# Substitutions in a minibinder against a Corallococcus STAS/SEC14 domain-containing protein

The target is a STAS/SEC14 domain-containing protein from Corallococcus: MAVLREWVFGTQRVSLEDSDILWIKVRGAFSETDVRELVDLFHELEAGPDKPLYLVADLSTSEGLSVAPRKYLAKHLSPTWFRAVCFFGAKRTHREVLRALVAVVNFTSGTRVEAEFVDSEARARAWLESHRRRQQAAPR

The starting minibinder is: MSEDDFLVRVIELAVEEAKRRIRELRRDGMSLSDAAYAVLFIPFFNPDFAPEFERRARRRARRR

In silico complex, binder last:
Amino acid sequence: MAVLREWVFGTQRVSLEDSDILWIKVRGAFSETDVRELVDLFHELEAGPDKPLYLVADLSTSEGLSVAPRKYLAKHLSPTWFRAVCFFGAKRTHREVLRALVAVVNFTSGTRVEAEFVDSEARARAWLESHRRRQQAAPR
Amino acid sequence: MSEDDFLVRVIELAVEEAKRRIRELRRDGMSLSDAAYAVLFIPFFNPDFAPEFERRARRRARRR
Repeated sequence: MAVLREWVFGTQRVSLEDSDILWIKVRGAFSETDVRELVDLFHELEAGPDKPLYLVADLSTSEGLSVAPRKYLAKHLSPTWFRAVCFFGAKRTHREVLRALVAVVNFTSGTRVEAEFVDSEARARAWLESHRRRQQAAPR
Repeated sequence: MSEDDFLVRVIELAVEEAKRRIRELRRDGMSLSDAAYAVLFIPFFNPDFAPEFERRARRRARRR
């Protein structure tokens, strides 16, 4: 495991591991500036279909997003950036509601948003390792 | 009402809202994939998303 690069956007801490895993520790609320810097980072890393990234976010100290950063994120987020996403540190209700929401949205819209919600960093890392092994074991 | 039944009602309310927002974004010209991502990623980062729908579920139960 090698952390290649690190960034600080306001109170948020971001690191890149193994060239394809982007870790975010969310502290407080994302500002519009923080979200813009994050979007710029995905562009700098050339995230996309040829280089999709894992995104793993620690929500244990998150206060969410205000309206302005939410609008910017919705407009500029690209589905092609992500191989898969994982969130940890939120309450069980959040995890269960979002799991169900992802499943319903994927089914009704025909999308393949791959997201997992776990209670700890250790469980997130175990999920990542399992997901990565499944990708390697079934080449297309 | 059991905890599982309450959770199911919370999920139903969240799904109704997500479908409504997807339709709005689609009317504004957004692709289905982009709309699905936009609707999901904001709640992903908001750990207080579900409590809002818990409050709504409780208010609806009280109106009777």

All structures and binding effects here come from computation, not measurement.

## The end of helix 2 and the flanking helices

The first mutant changes the binder's F to W at position 45, N to S at 46 and E to K at 54. F45 rests against target F30 and F87, N46 makes a backbone hydrogen bond to target H94, and E54 touches target T93. The mutant ranks far lower than the starting design, which remains the template. No reliable bound structure emerges, so crowding by the larger tryptophan is only a guess.

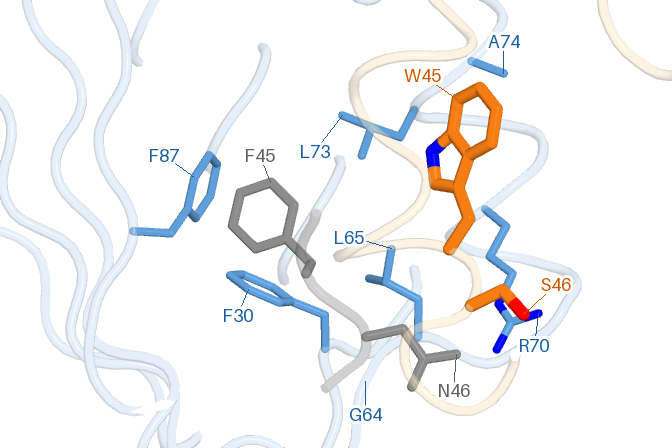
F to W at 45 and N to S at 46 are overlaid on the earlier pose near target F30, L65 and F87, with old side chains gray, new ones orange and target residues blue. Each close-up shows one of several predicted models, with close polar atoms joined by dashes; the discussion ignores those that don't recur across predictions.

Next come L to I at position 7, A to Q at 36 and E to D at 54. L7 and E54 touch target E96 and T93 respectively, while A36 grazes target V105, S109 and T111. The set is predicted to impair binding. Its placement on the target is too uncertain to show why.

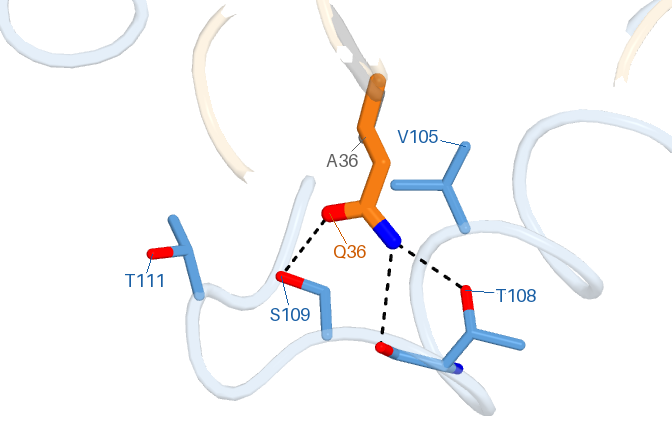
A to Q at 36 is shown beside target V105, S109 and T111.

In helix 1, a mutant combines R to L at position 9, V to T at 10 and R to Q at 21. Neither arginine has a lasting target contact, and V10 only brushes target V97. This one comes out ahead in the prediction and becomes the template. Q21 now meets target R70, while binder F41 and I42 gain target L55 and L73. Removing an arginine near R70 may ease charge repulsion, though no substitution is tested alone.

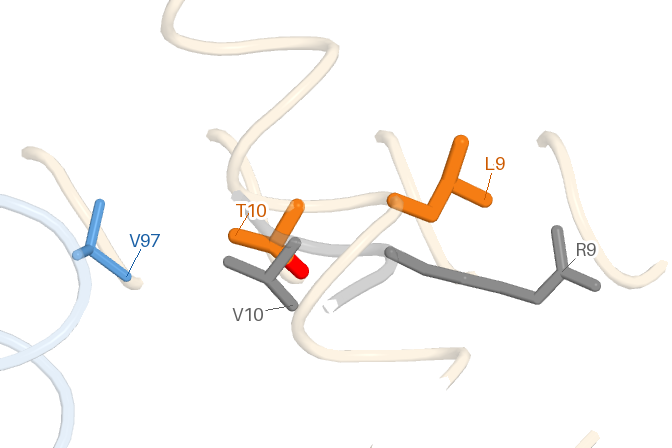
V to T at 10 and R to L at 9 appear with target V97.

## Along helix 2 and into helix 3

The next substitutions are L to Y at position 32, F to Y at 44 and N to D at 46. L32 touches target S109, N46 lies against target L65, and F44 sits among target F87, L98, V102, A115 and F117. Together they are predicted to be strongly deleterious. Y32 hydrogen-bonds to target T108 and D46 meets target G64, but Y44 loses V102 and A115. A hydroxyl probably suits this greasy pocket poorly.

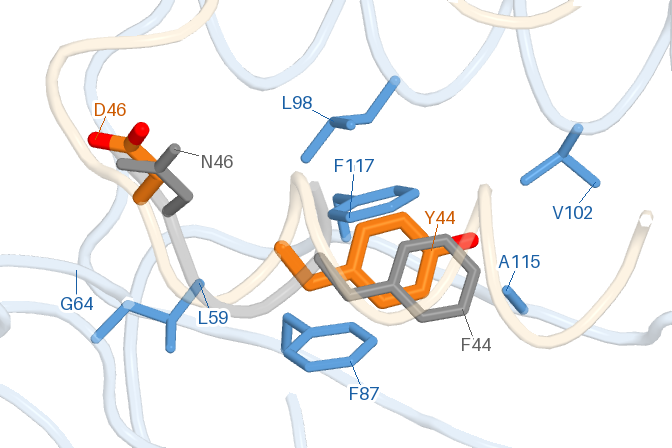
F to Y at 44 and N to D at 46 are drawn with target G64, F87, L98 and F117.

Another mutant pairs S to T at position 33 with P to A at 43. S33 skims target P79 and T111, and P43 makes a backbone hydrogen bond to target H94. The pair is predicted to improve binding and joins the template. T33 settles against T111, the H94 bond passes to binder F44, and binder F45 picks up target F30. Threonine's extra methyl may add packing, or removing proline may let the helix end sit better.

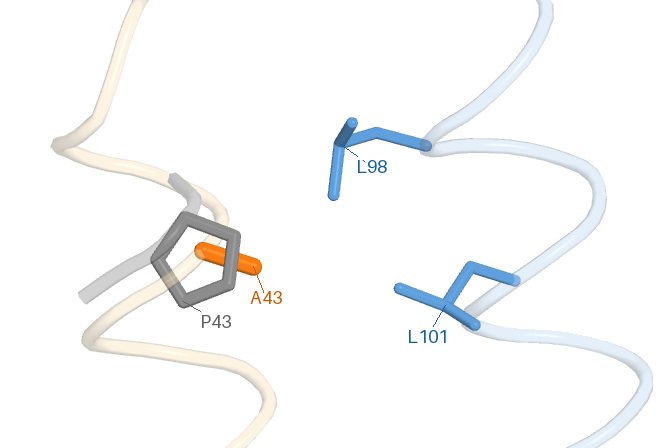
P to A at 43 is shown near target L98 and L101.

Now take L to F at position 32, A to L at 36 and Y to F at 37. L32 and A36 lie by target S109, and Y37 contacts target P79 and V113. The mutant ranks lower. L36 and F37 gain contacts, including target V105 and F82 respectively, but F32 disengages and binder T33 loses target T111. Added bulk at 36 may displace its neighbors.

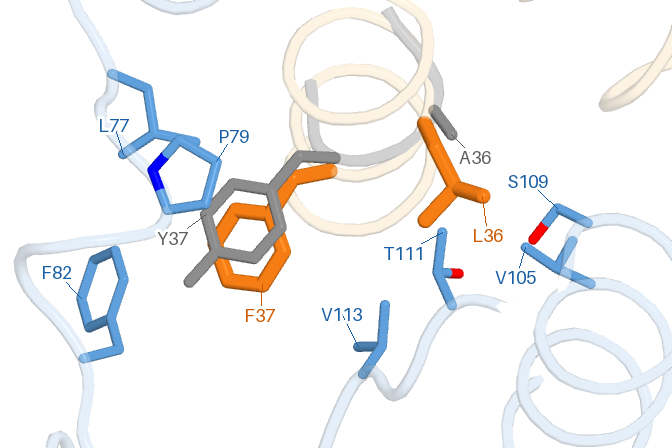
Y to F at 37 and A to L at 36 appear among target P79, F82, V105 and T111.

The following mutant has L to F at position 40, F to M at 41 and E to G at 54. L40 contacts target L101, V102, V105 and V113, F41 nestles against target L77, F82 and V85, and E54 hydrogen-bonds to target T93. These changes are expected to reduce affinity sharply. F40 trades V113 for target L98, M41 loses V85, and the T93 bond disappears. Helix 1 also shifts its contacts, suggesting that the reshaped core seats differently.

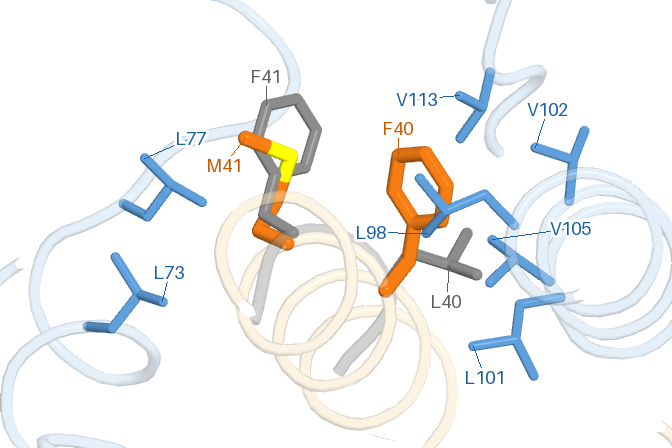
L to F at 40 and F to M at 41 are drawn with target L77, L98, L101 and V113.

Helix 3 receives F to S at position 49 and A to L at 50. F49 covers target L101, and A50 fits against target T93, H94 and V97. The pair comes out behind in the prediction. S49 makes no lasting contact, L50 loses T93, and binder V15 and A18 also leave L101. Uncovering that leucine is a plausible cost.

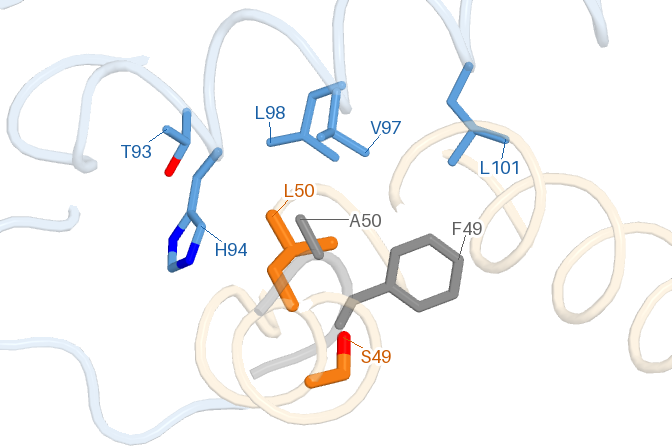
A to L at 50 and F to S at 49 appear with target T93, H94, V97 and L101.

## The hydrophobic face of helix 2

One mutant makes I to K at position 42 and F to L at 45. I42 lies against target L65 and R70, while F45 reaches target V26, F30, A57 and F87. The combination is predicted to be deleterious. K42 keeps both neighbors, but L45 contacts only L65. Leucine seems unable to fill the pocket, and lysine beside R70 may add repulsion.

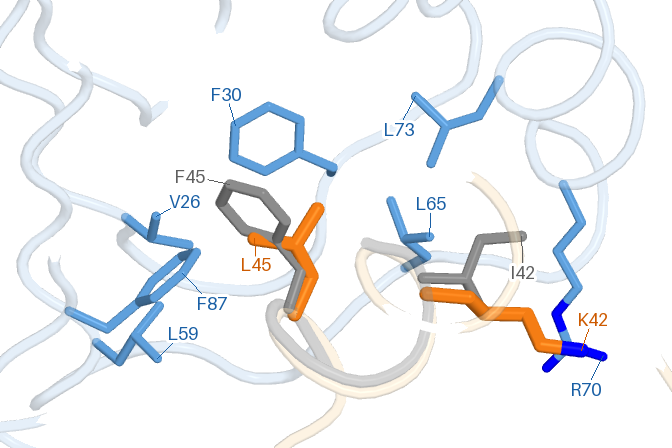
F to L at 45 and I to K at 42 are shown with target F30, L65, R70 and F87.

F to E at position 41 and F to A at 45 replace the rings facing target F82 and F30, respectively. This mutant ranks far lower. E41 moves to target A74, and A45 to target L65 and R70, with a backbone hydrogen bond to L65. That bond probably cannot repay the loss of packing in two hydrophobic pockets.

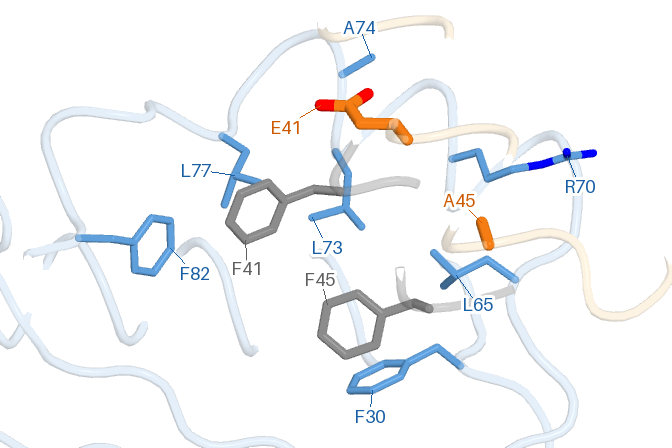
F to A at 45 and F to E at 41 appear near target F30, L65, A74 and F82.

Then come A to P at position 36, at the edge of target V105, and F to Y at 44, in the pocket around target F87. They are predicted to impair binding. P36 presses on V105, but Y44 loses target V113, A115 and the backbone bond to H94. The hydroxyl is again suspect, although proline may also strain the helix.

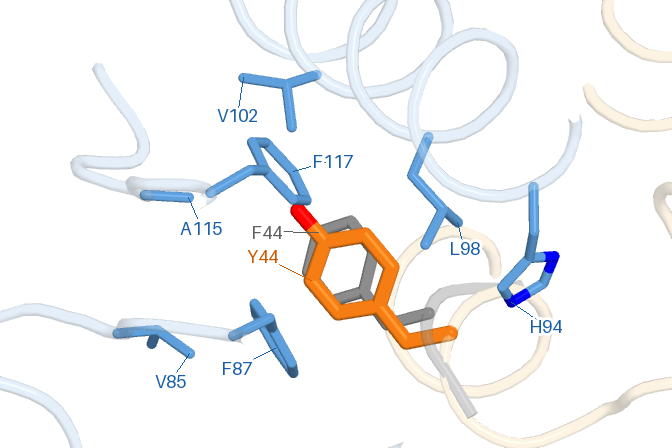
F to Y at 44 is drawn among target F87, H94, A115 and F117.

With L to I at position 40 and F to A at 41, the residues replaced span the target surface from L101 and V113 to F82 and V85. The mutant falls far behind in the prediction. I40 retains only target V102 and V105, and A41 scarcely reaches target L73 and L77. Removing the ring likely leaves a cavity.

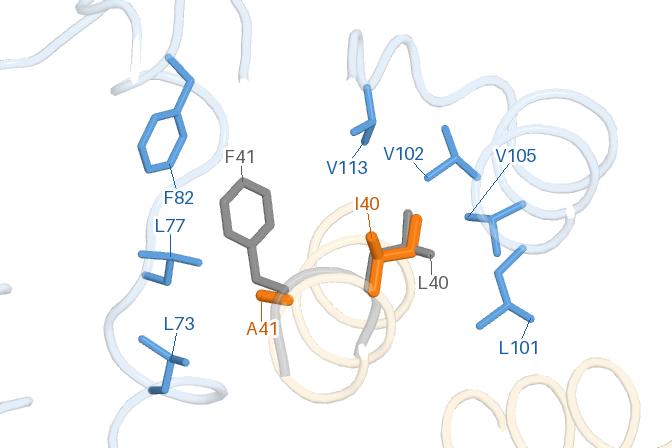
L to I at 40 and F to A at 41 are shown with target L77, F82, V102 and V105.

The next pair is K to L at position 19 and F to M at 44. K19 has no stable target partner, while F44 occupies the pocket lined by target F87, L98, V102 and F117. The pair is expected to enhance affinity and enters the template. M44 keeps those neighbors and the backbone bond to target H94, though not target V113 or A115, and L19 grazes target T108. Binder E24 gains a salt bridge to target R70, while I42 and F45 reach target L73 and L55. Flexible, nonpolar methionine may let its neighbors settle without burying a hydroxyl as tyrosine would, but L19 could also contribute.

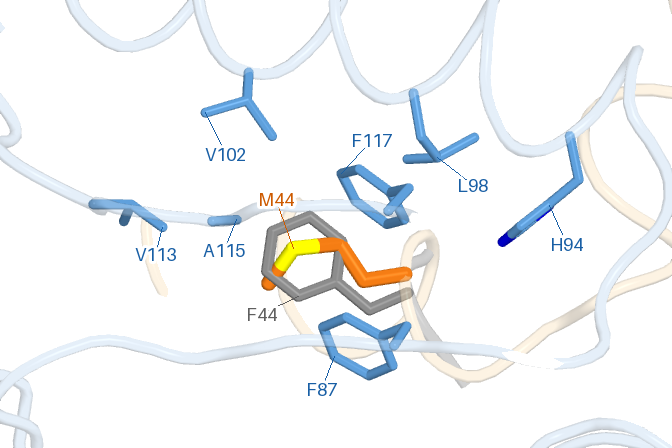
F to M at 44 appears among target F87, L98, V102 and F117.

## Helix 1 and the adjoining stretch of helix 2

Two acidic residues are lengthened by D to E at position 4 and D to E at 28. D4 has no regular target contact, and D28 forms a salt bridge with target K71. The changes are predicted to be neutral, so the template stays. E28 keeps the bridge and E4 remains free, consistent with either length serving here.

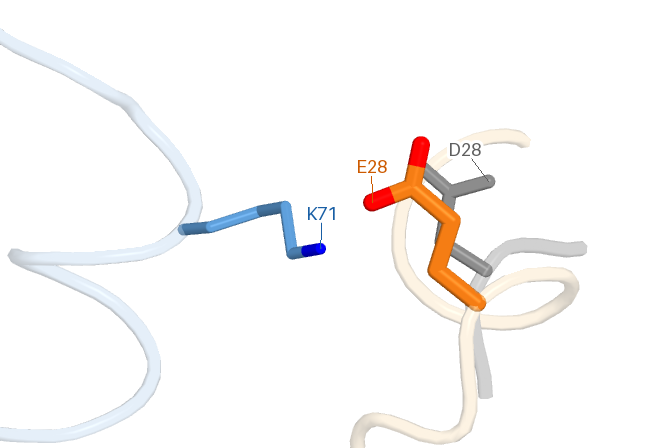
D to E at 28 is shown with target K71.

D to E at position 28 returns alongside T to G at 33 and A to S at 36. D28 pairs with target K71, T33 leans on target T111, and A36 brushes target V105, S109 and T111. This set is predicted to be strongly deleterious. The salt bridges to target K71 and R70 both vanish, G33 hardly reaches T111, and S36 makes only glancing contacts. Glycine and serine may weaken the start of helix 2.

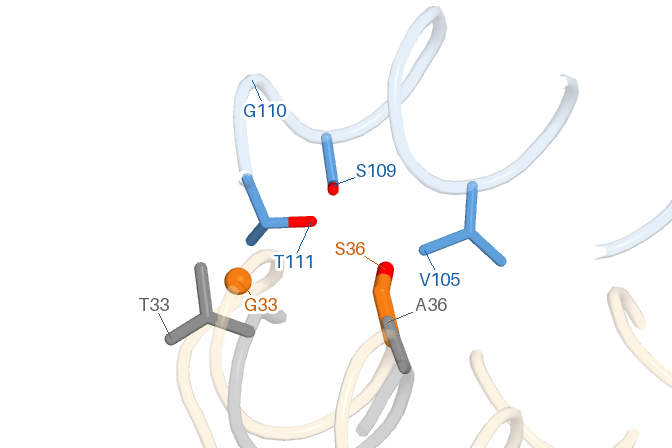
A to S at 36 and T to G at 33 are drawn beside target V105, S109 and T111.

A related mutant combines D to E at position 4, which is free of the target, with A to S at 36, beside target S109. It ranks far lower. S36 hydrogen-bonds to S109, yet binder M44 loses target H94 and L98. Because E4 appeared in a neutral mutant, serine is the likelier cause, perhaps by drawing the helix out of position.

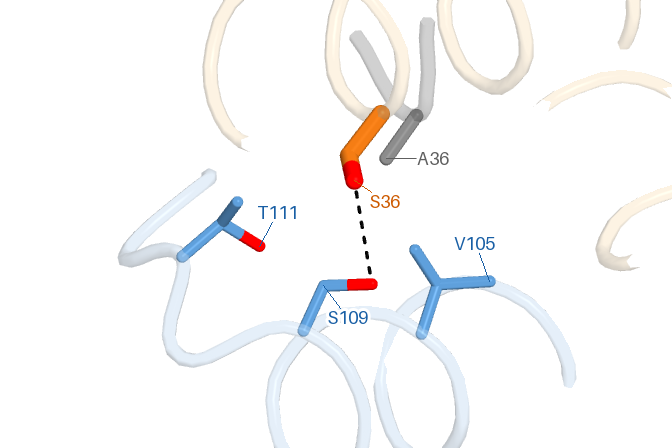
A to S at 36 appears with target V105, S109 and T111.

Consider also L to I at position 7 and F to K at 41. L7 touches target E96, and F41 sits against target L77, F82 and V85. These substitutions are expected to reduce affinity. I7 adds target R92 and T93, while K41 hydrogen-bonds to the backbone of target A74 and L77 but leaves F82 and V85. Those polar bonds seem a poor exchange for a buried ring.

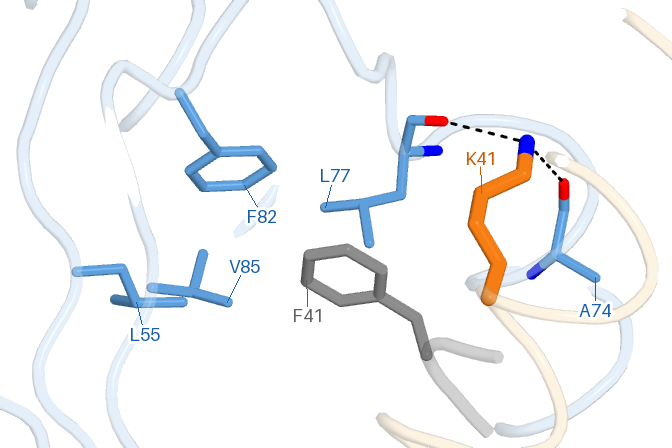
F to K at 41 is shown near target A74, L77, F82 and V85.

## The whole interface

The best design, which ranks far higher than the start, is: MSEDDFLVLTIELAVEEALRQIRELRRDGMSLTDAAYAVLFIAMFNPDFAPEFERRARRRARRR

It carries R to L at position 9, V to T at 10, K to L at 19, R to Q at 21, S to T at 33, P to A at 43 and F to M at 44, and its interface is confidently predicted.

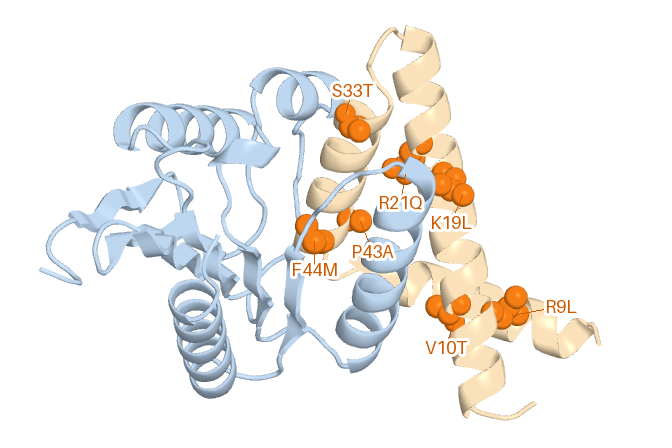
The final complex has the target in pale blue and the binder in pale orange, with substituted side chains as orange spheres.

The predictions favor a closely fitted hydrophobic face on binder helix 2. That means leucine at 40 against target L101 and V102, phenylalanine at 41 against target L77, F82 and V85, a nonpolar residue such as methionine at 44 by target F87 and F117, and phenylalanine at 45 by target F30. Around this core, they favor binder I11, V15 and F49 covering the target helix from V97 to V104, alanine at 36, threonine at 33, and acidic residues at 24 and 28 facing target R70 and K71.

They disfavor replacing either ring at 41 or 45, tyrosine at 44, and serine, proline or larger residues at 36, though all of these were tested in combinations. A new hydrogen bond is unlikely to help if it costs hydrophobic packing.